The nanobody covers a patch of its target, a PqqD family protein from Bacteroidota, where an exposed loop runs into a helix bearing aromatic side chains, with a second helical stretch close by.

Target sequence: MDTTKYFYRNVIFSKSGNQISLIDIHNPDNEKQELVQWFGIVLQLADGQHTVEELFNLLSHKYKGTPPANLKKTIHSVVDRLAEANFIMLTEDKTELPYYLSMPYEMLDIAKAKKLLKEDQDKFNKE

Starting nanobody sequence: QVQLQESGGGLVQPGGSLRLSCAASGFTFKDSNMSWVRQAPGEGREWVSSIDSILGDTVYADSVKGRFTIARDNVKNTLYLLMDSLKSDDTAVYYCAKGKNMIFVKDYDYWGQGTQVTVSS

Here is the predicted structure of the unmutated complex.
Amino acid sequence: MDTTKYFYRNVIFSKSGNQISLIDIHNPDNEKQELVQWFGIVLQLADGQHTVEELFNLLSHKYKGTPPANLKKTIHSVVDRLAEANFIMLTEDKTELPYYLSMPYEMLDIAKAKKLLKEDQDKFNKE
Amino acid sequence: QVQLQESGGGLVQPGGSLRLSCAASGFTFKDSNMSWVRQAPGEGREWVSSIDSILGDTVYADSVKGRFTIARDNVKNTLYLLMDSLKSDDTAVYYCAKGKNMIFVKDYDYWGQGTQVTVSS
């Protein structure tokens, strides 16, 4: 993995306290898929405006003094796994998130989010 | 071949304690999320607790928080459940479950045969 790449989330997420889950906006009453904590942390930070290296620097700064020895390995493994699942994408340049990916499901205007999601899907299918 | 073998169940009085063990083989234990799941007679399976393979972070069902402790030993390839302050509602067969992947808390692909825990006065 090239840590100089930017990364952005490609899935709608739900937040309840510290619990991060994937949610189907069209079937919100279905059971949410709760993420393991570190996967939720990285998914929340996947805003398209930071590189993987900047993510590591941000998280390591929260530790006074030296970060845990395996923090870098953990972050890289989490990023690799999320990318393999297509829950995040790695890119050369900064990427602005669409509205429906920019904040937790609980903060979305659902009608607006569904409309914009459909418009983006229709545009992608025509290209 | 994935094998999970639970042990340590038994009969215990309310307020008592038990330690369950699960011996694991046939997969890279340290890279798998591990869970305890229980099933009371005539009921569906209920998730109890999970421990991840990333940093060993633990998650518990509300019904067992503060009473149960999940732990893992990656050298011995063994999963544990320390159960304190047991109640009659904890009576069930307890299964060790292997996570399907590293990402989701409640996503299992293999279970052991289970160990019976009975809490009665």

Residues are numbered sequentially along each chain, not by an antibody scheme. Every structure and effect on binding here comes from computer modelling of the interface, not from measurement.

In the nanobody's CDR3, Ile103 and Val105 form backbone hydrogen bonds with Val36 and Glu34 of the target loop, respectively, while Met102, Ile103 and Phe104 cover the largely nonpolar surface beside it. In CDR2, Asp52 rests on target Val36, and Ile54 and Leu55 meet target Trp38. This design is the initial baseline, and a variant replaces the baseline only by outranking it.

Glycine in place of Asp52, in CDR2, is predicted to diminish binding. The aspartate lies against target Val36, and glycine leaves no side chain to do so. The variant has no reliable pose, so lost packing and a looser CDR2 are only plausible explanations.

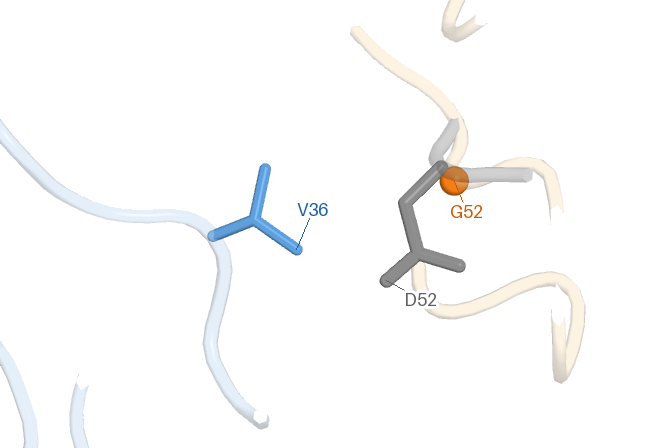
Glycine in place of Asp52, laid onto the baseline pose, with the old side chain in gray, the new residue in orange and target Val36 in blue. Throughout, dashed lines are the polar contacts of just the one model drawn; some don't hold up in repeat predictions, and the text doesn't count them.

Serine in place of Asp57, also in CDR2, leaves predicted binding essentially unchanged. The aspartate only grazes target Gln37 and Trp38, whereas serine forms a hydrogen bond to Gln37. That bond may do little more than replace one with water, and the baseline keeps Asp57.

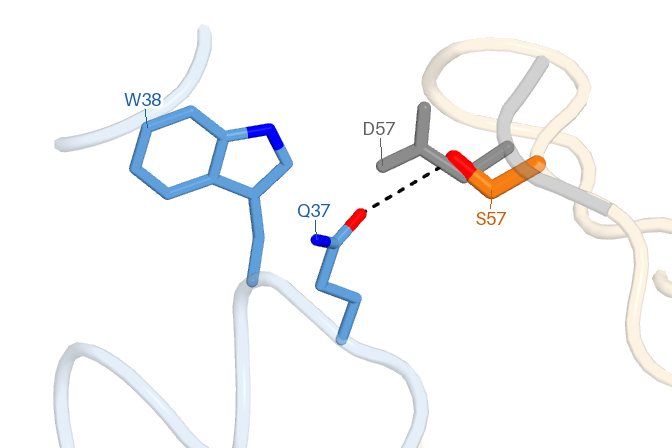
Serine in place of Asp57, with target Gln37 and Trp38.

With phenylalanine in place of Asp52 and tryptophan in place of Asp57, the predicted effect is strongly negative. The aspartates face the target from Val36 to Trp38, and the variant cannot be placed there with confidence. The large rings may crowd this stretch, though neither mutation can be blamed individually.

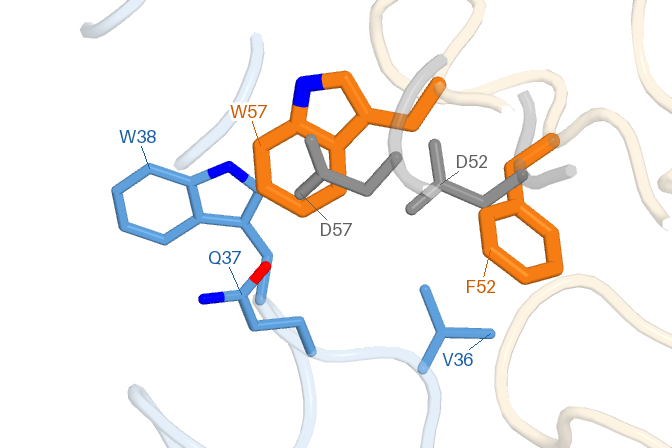
Phenylalanine in place of Asp52 and tryptophan in place of Asp57, with target Val36, Gln37 and Trp38.

Proline in place of Val105, in CDR3, is predicted to impair binding severely. Valine sits against target Glu34 and Val36 and pairs its backbone with that of Glu34. No dependable pose emerges for the variant, but proline lacks an amide hydrogen and restricts the backbone, so it probably suits this pairing poorly.

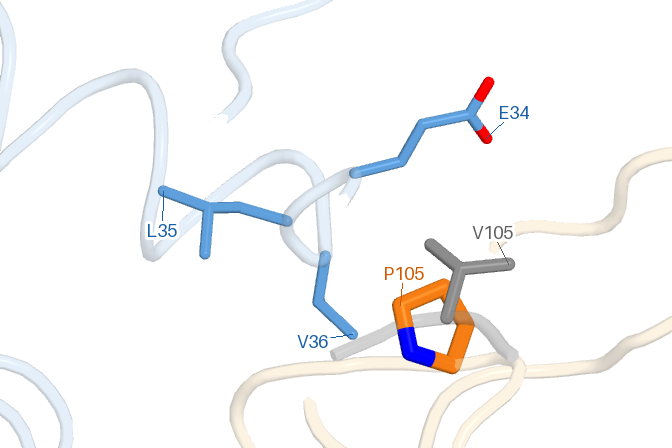
Proline in place of Val105, with target Glu34, Leu35 and Val36.

Leucine in place of Asn33, in CDR1, together with tryptophan in place of Ile103, in CDR3, is predicted to diminish binding sharply. Asn33 only brushes target Val36, while Ile103 bonds to the Val36 backbone and nestles among target Phe39, Arg81 and Phe87. Extra bulk at that central site is a reasonable suspect, but the pose is uncertain and this variant does not separate the mutations.

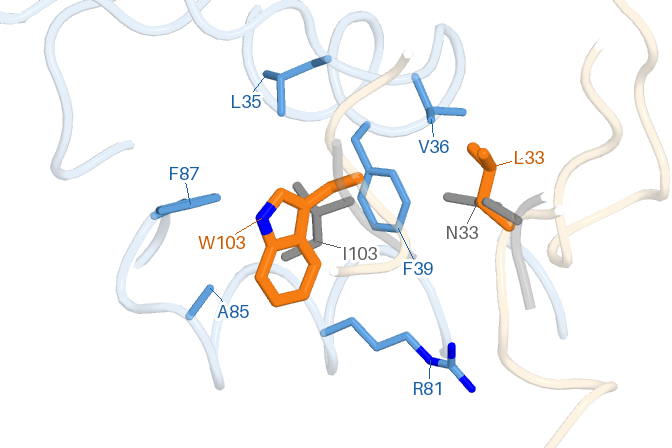
Leucine in place of Asn33 and tryptophan in place of Ile103, with target Val36, Phe39, Arg81 and Phe87.

Asparagine in place of Asp57, combined with glutamine in place of Met102, is predicted to improve binding. Asn57 turns a marginal contact with target Gln37 into a hydrogen bond. Gln102 keeps methionine's contact with target Phe39 but gives up the one with Arg81. A polar amide may suit a partly exposed site, but neither mutation can take the credit alone, especially as serine at 57 also bonds to Gln37 without a gain. Both mutations enter the baseline.

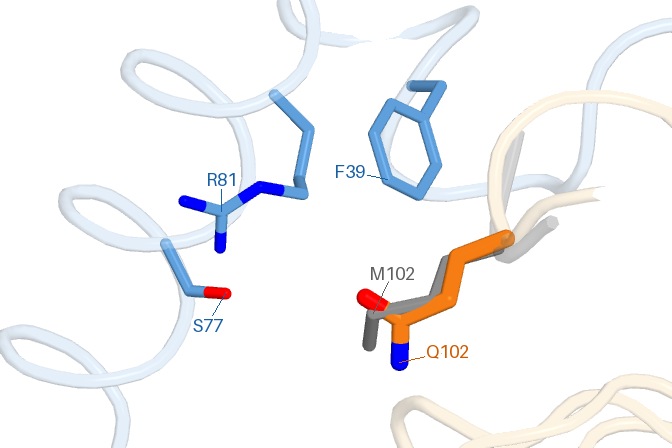
Glutamine in place of Met102, with target Phe39, Ser77 and Arg81.

For asparagine in place of Phe104, in CDR3, the predicted effect is strongly negative. The phenyl ring spans target Leu22, Gln33, Leu35 and Phe87, a mostly hydrophobic surface. A short polar side chain probably cannot cover it, although the variant gives no trustworthy pose to inspect.

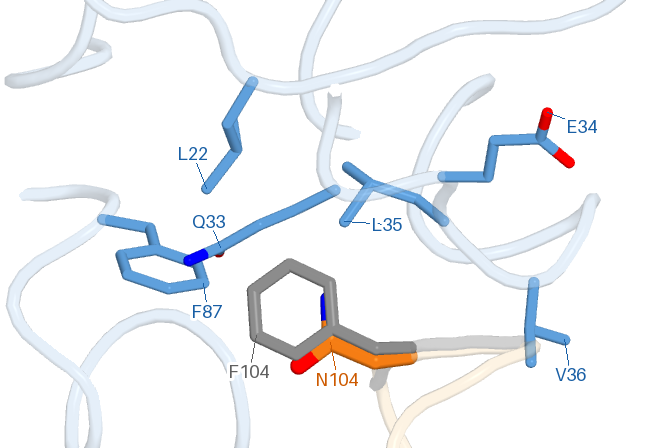
Asparagine in place of Phe104, with target Leu22, Gln33, Leu35 and Phe87.

Proline in place of Val105, now on the baseline carrying Asn57 and Gln102, is again predicted to impair binding severely. This time a pose is available: proline lies against target Leu35 and Val36, and the backbone hydrogen bond to Glu34 is gone. Nanobody Lys106 gains a salt bridge to that glutamate, which apparently cannot make up for the lost pairing.

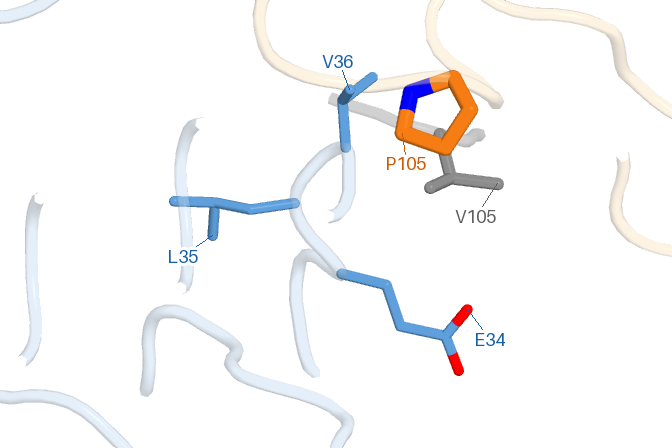
Proline in place of Val105, beside target Glu34, Leu35 and Val36.

Tryptophan in place of Ile103, on its own, is predicted to diminish binding greatly. It keeps the backbone bond to target Val36 and the contacts with Phe39, Arg81 and Phe87, and extends to Leu82 and Ala85. Elsewhere, nanobody Leu55 reaches target Thr74 and nanobody Gln102 bonds to target Arg81, but Phe104 in CDR3 loses touch with target Phe87. The indole may be displacing its neighbour, so a wider spread of contacts need not mean a better fit.

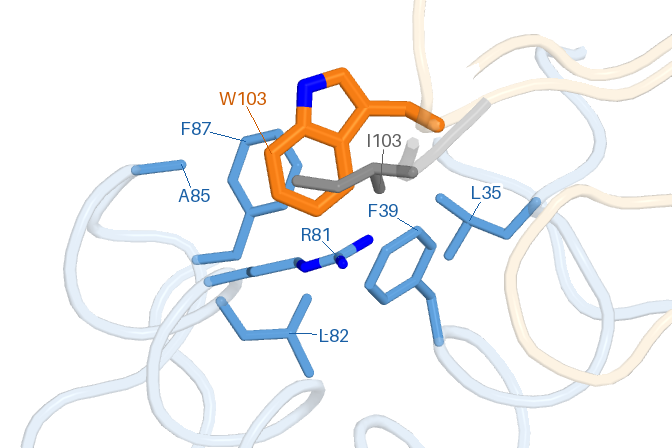
Tryptophan in place of Ile103, with target Phe39, Arg81, Leu82, Ala85 and Phe87.

Lysine in place of Phe104 has a large negative predicted effect. The ring's seat among target Leu22, Leu35 and Phe87 offers little to stabilize a positive charge. The modelled placement is too uncertain to show where lysine goes, and losing the ring may matter as much as adding the charge.

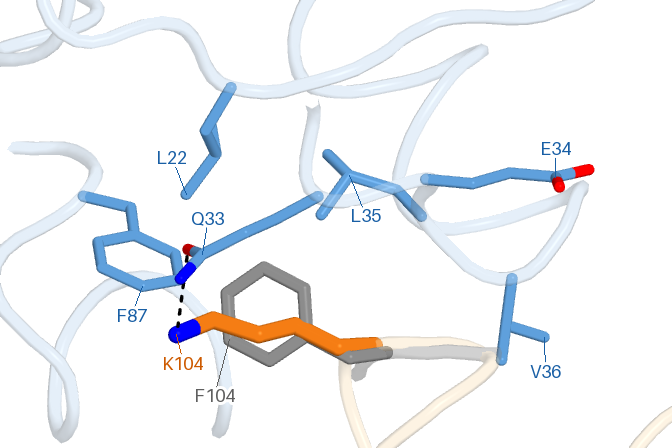
Lysine in place of Phe104, with target Leu22, Gln33, Leu35 and Phe87.

Asparagine in place of Lys106, in CDR3, is predicted to impair binding heavily. The lysine makes only glancing contact with target Glu31 and Glu34, and the variant has no reliable pose, so direct contacts do not explain the size of the loss. Longer-range attraction to these acidic residues is one possibility.

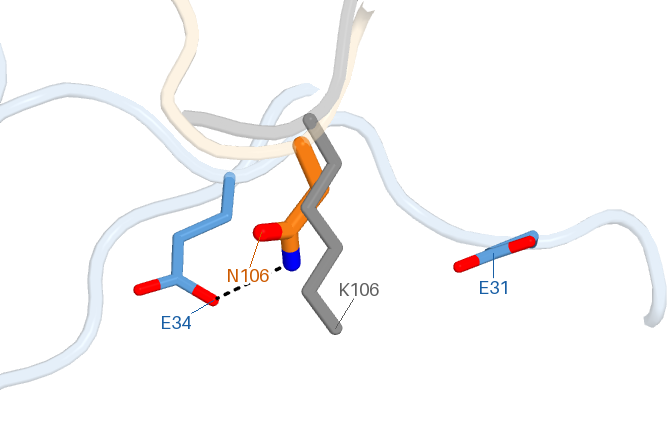
Asparagine in place of Lys106, with target Glu31 and Glu34.

With methionine in place of Phe104, the predicted effect is strongly negative. Methionine is hydrophobic, yet no convincing pose replaces the ring's fit against target Leu22, Gln33, Leu35 and Phe87. Taken with asparagine and lysine, this suggests that the site needs the size and flat shape of phenylalanine as well as its nonpolar character.

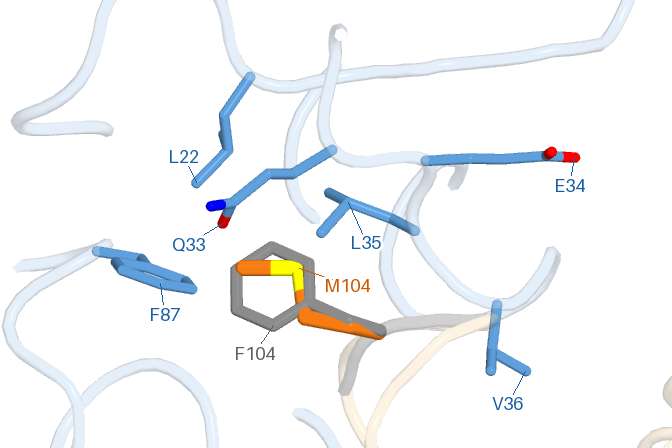
Methionine in place of Phe104, with target Leu22, Gln33, Leu35 and Phe87.

Tyrosine in place of Asn57 and tryptophan in place of Val59, both in CDR2, are together predicted to diminish binding sharply. Tyr57 loses the hydrogen bond to target Gln37 and scarcely meets it. Where valine only skims target Glu34, Trp59 forms a hydrogen bond to it and leans on Val36. Nanobody Ile103 gains contact with target Leu35, but nanobody Ile54 comes away from target Trp38. The added bulk may shift CDR2 off the helix, though each mutation's share is unknown.

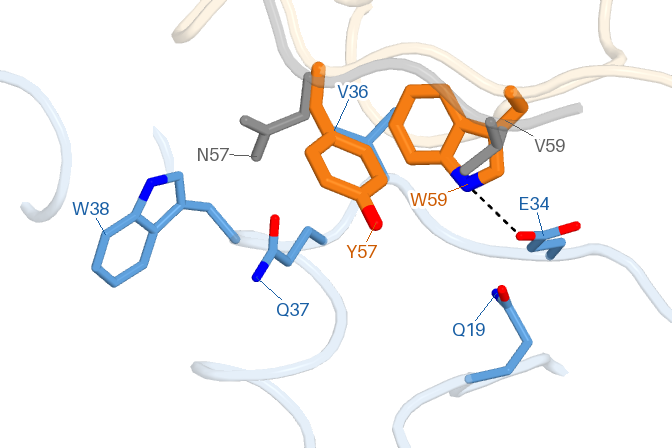
Tyrosine in place of Asn57 and tryptophan in place of Val59, with target Glu34, Val36, Gln37 and Trp38.

Phenylalanine in place of Tyr108, in CDR3, is predicted to boost binding. Neither residue touches the target consistently, so the contacts offer no explanation. Removing the hydroxyl might affect how CDR3 settles against the rest of the nanobody. Phe108 joins the baseline.

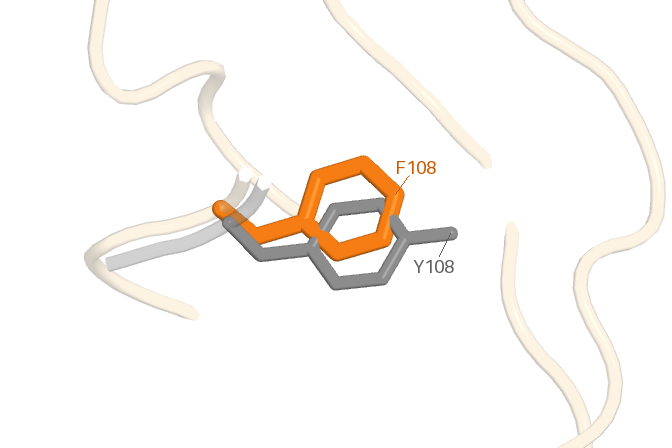
Phenylalanine in place of Tyr108, with no target residue near enough to be drawn.

Aspartate in place of Leu55, in CDR2, is predicted to improve binding greatly. Leucine simply rests against target Trp38, whereas aspartate keeps that contact and adds a hydrogen bond to it. Tryptophan is mostly nonpolar, but its ring NH can donate a hydrogen bond to a carboxylate, a plausible source of the gain. Asp55 is carried forward.

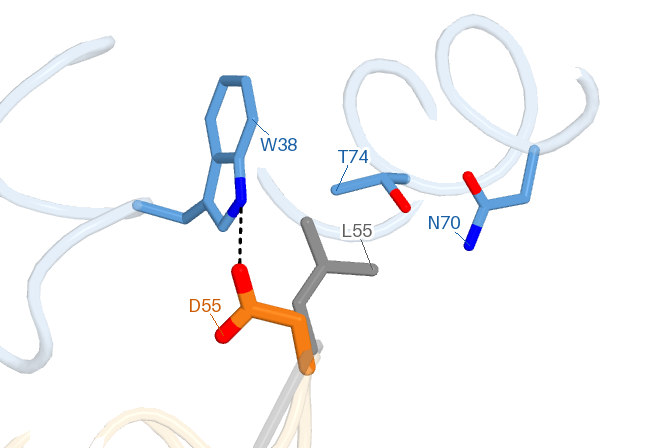
Aspartate in place of Leu55, with target Trp38, Asn70 and Thr74.

The best design overall carries Asp55, Asn57, Gln102 and Phe108. It is predicted to bind far better than the start, and its interface is modelled with confidence.

Final nanobody sequence: QVQLQESGGGLVQPGGSLRLSCAASGFTFKDSNMSWVRQAPGEGREWVSSIDSIDGNTVYADSVKGRFTIARDNVKNTLYLLMDSLKSDDTAVYYCAKGKNQIFVKDFDYWGQGTQVTVSS

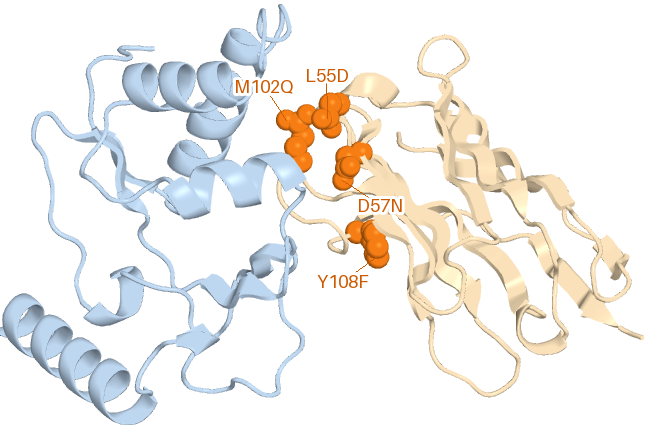
The whole final complex, with the target in pale blue, the nanobody in pale orange and the side chains that differ from the start as orange spheres.

Against this target, the predictions favor a CDR3 whose backbone pairs with target Glu34 and Val36, through nanobody positions 105 and 103. They prefer a compact hydrophobic side chain at 103, as in isoleucine, a phenyl ring at 104, and a residue such as valine at 105 that leaves the backbone free to bond. Lysine is favored over asparagine at 106, and phenylalanine over tyrosine at 108, although neither position has much direct contact.

In CDR2, the favored arrangement has Asp52 on target Val36, Ile54 on target Trp38 and Phe39, and a short hydrogen bond acceptor, aspartate, at 55 beside Trp38. The amides at nanobody positions 57 and 102 are supported only as a pair, and in the final model they rest against target Gln37 and Phe39, with Asn57 no longer hydrogen bonded. The predictions argue against glycine at 52, tryptophan at 103, loss of the ring at 104, proline at 105, and paired large aromatics at 52 and 57 or at 57 and 59, even where the added bulk brings new contacts.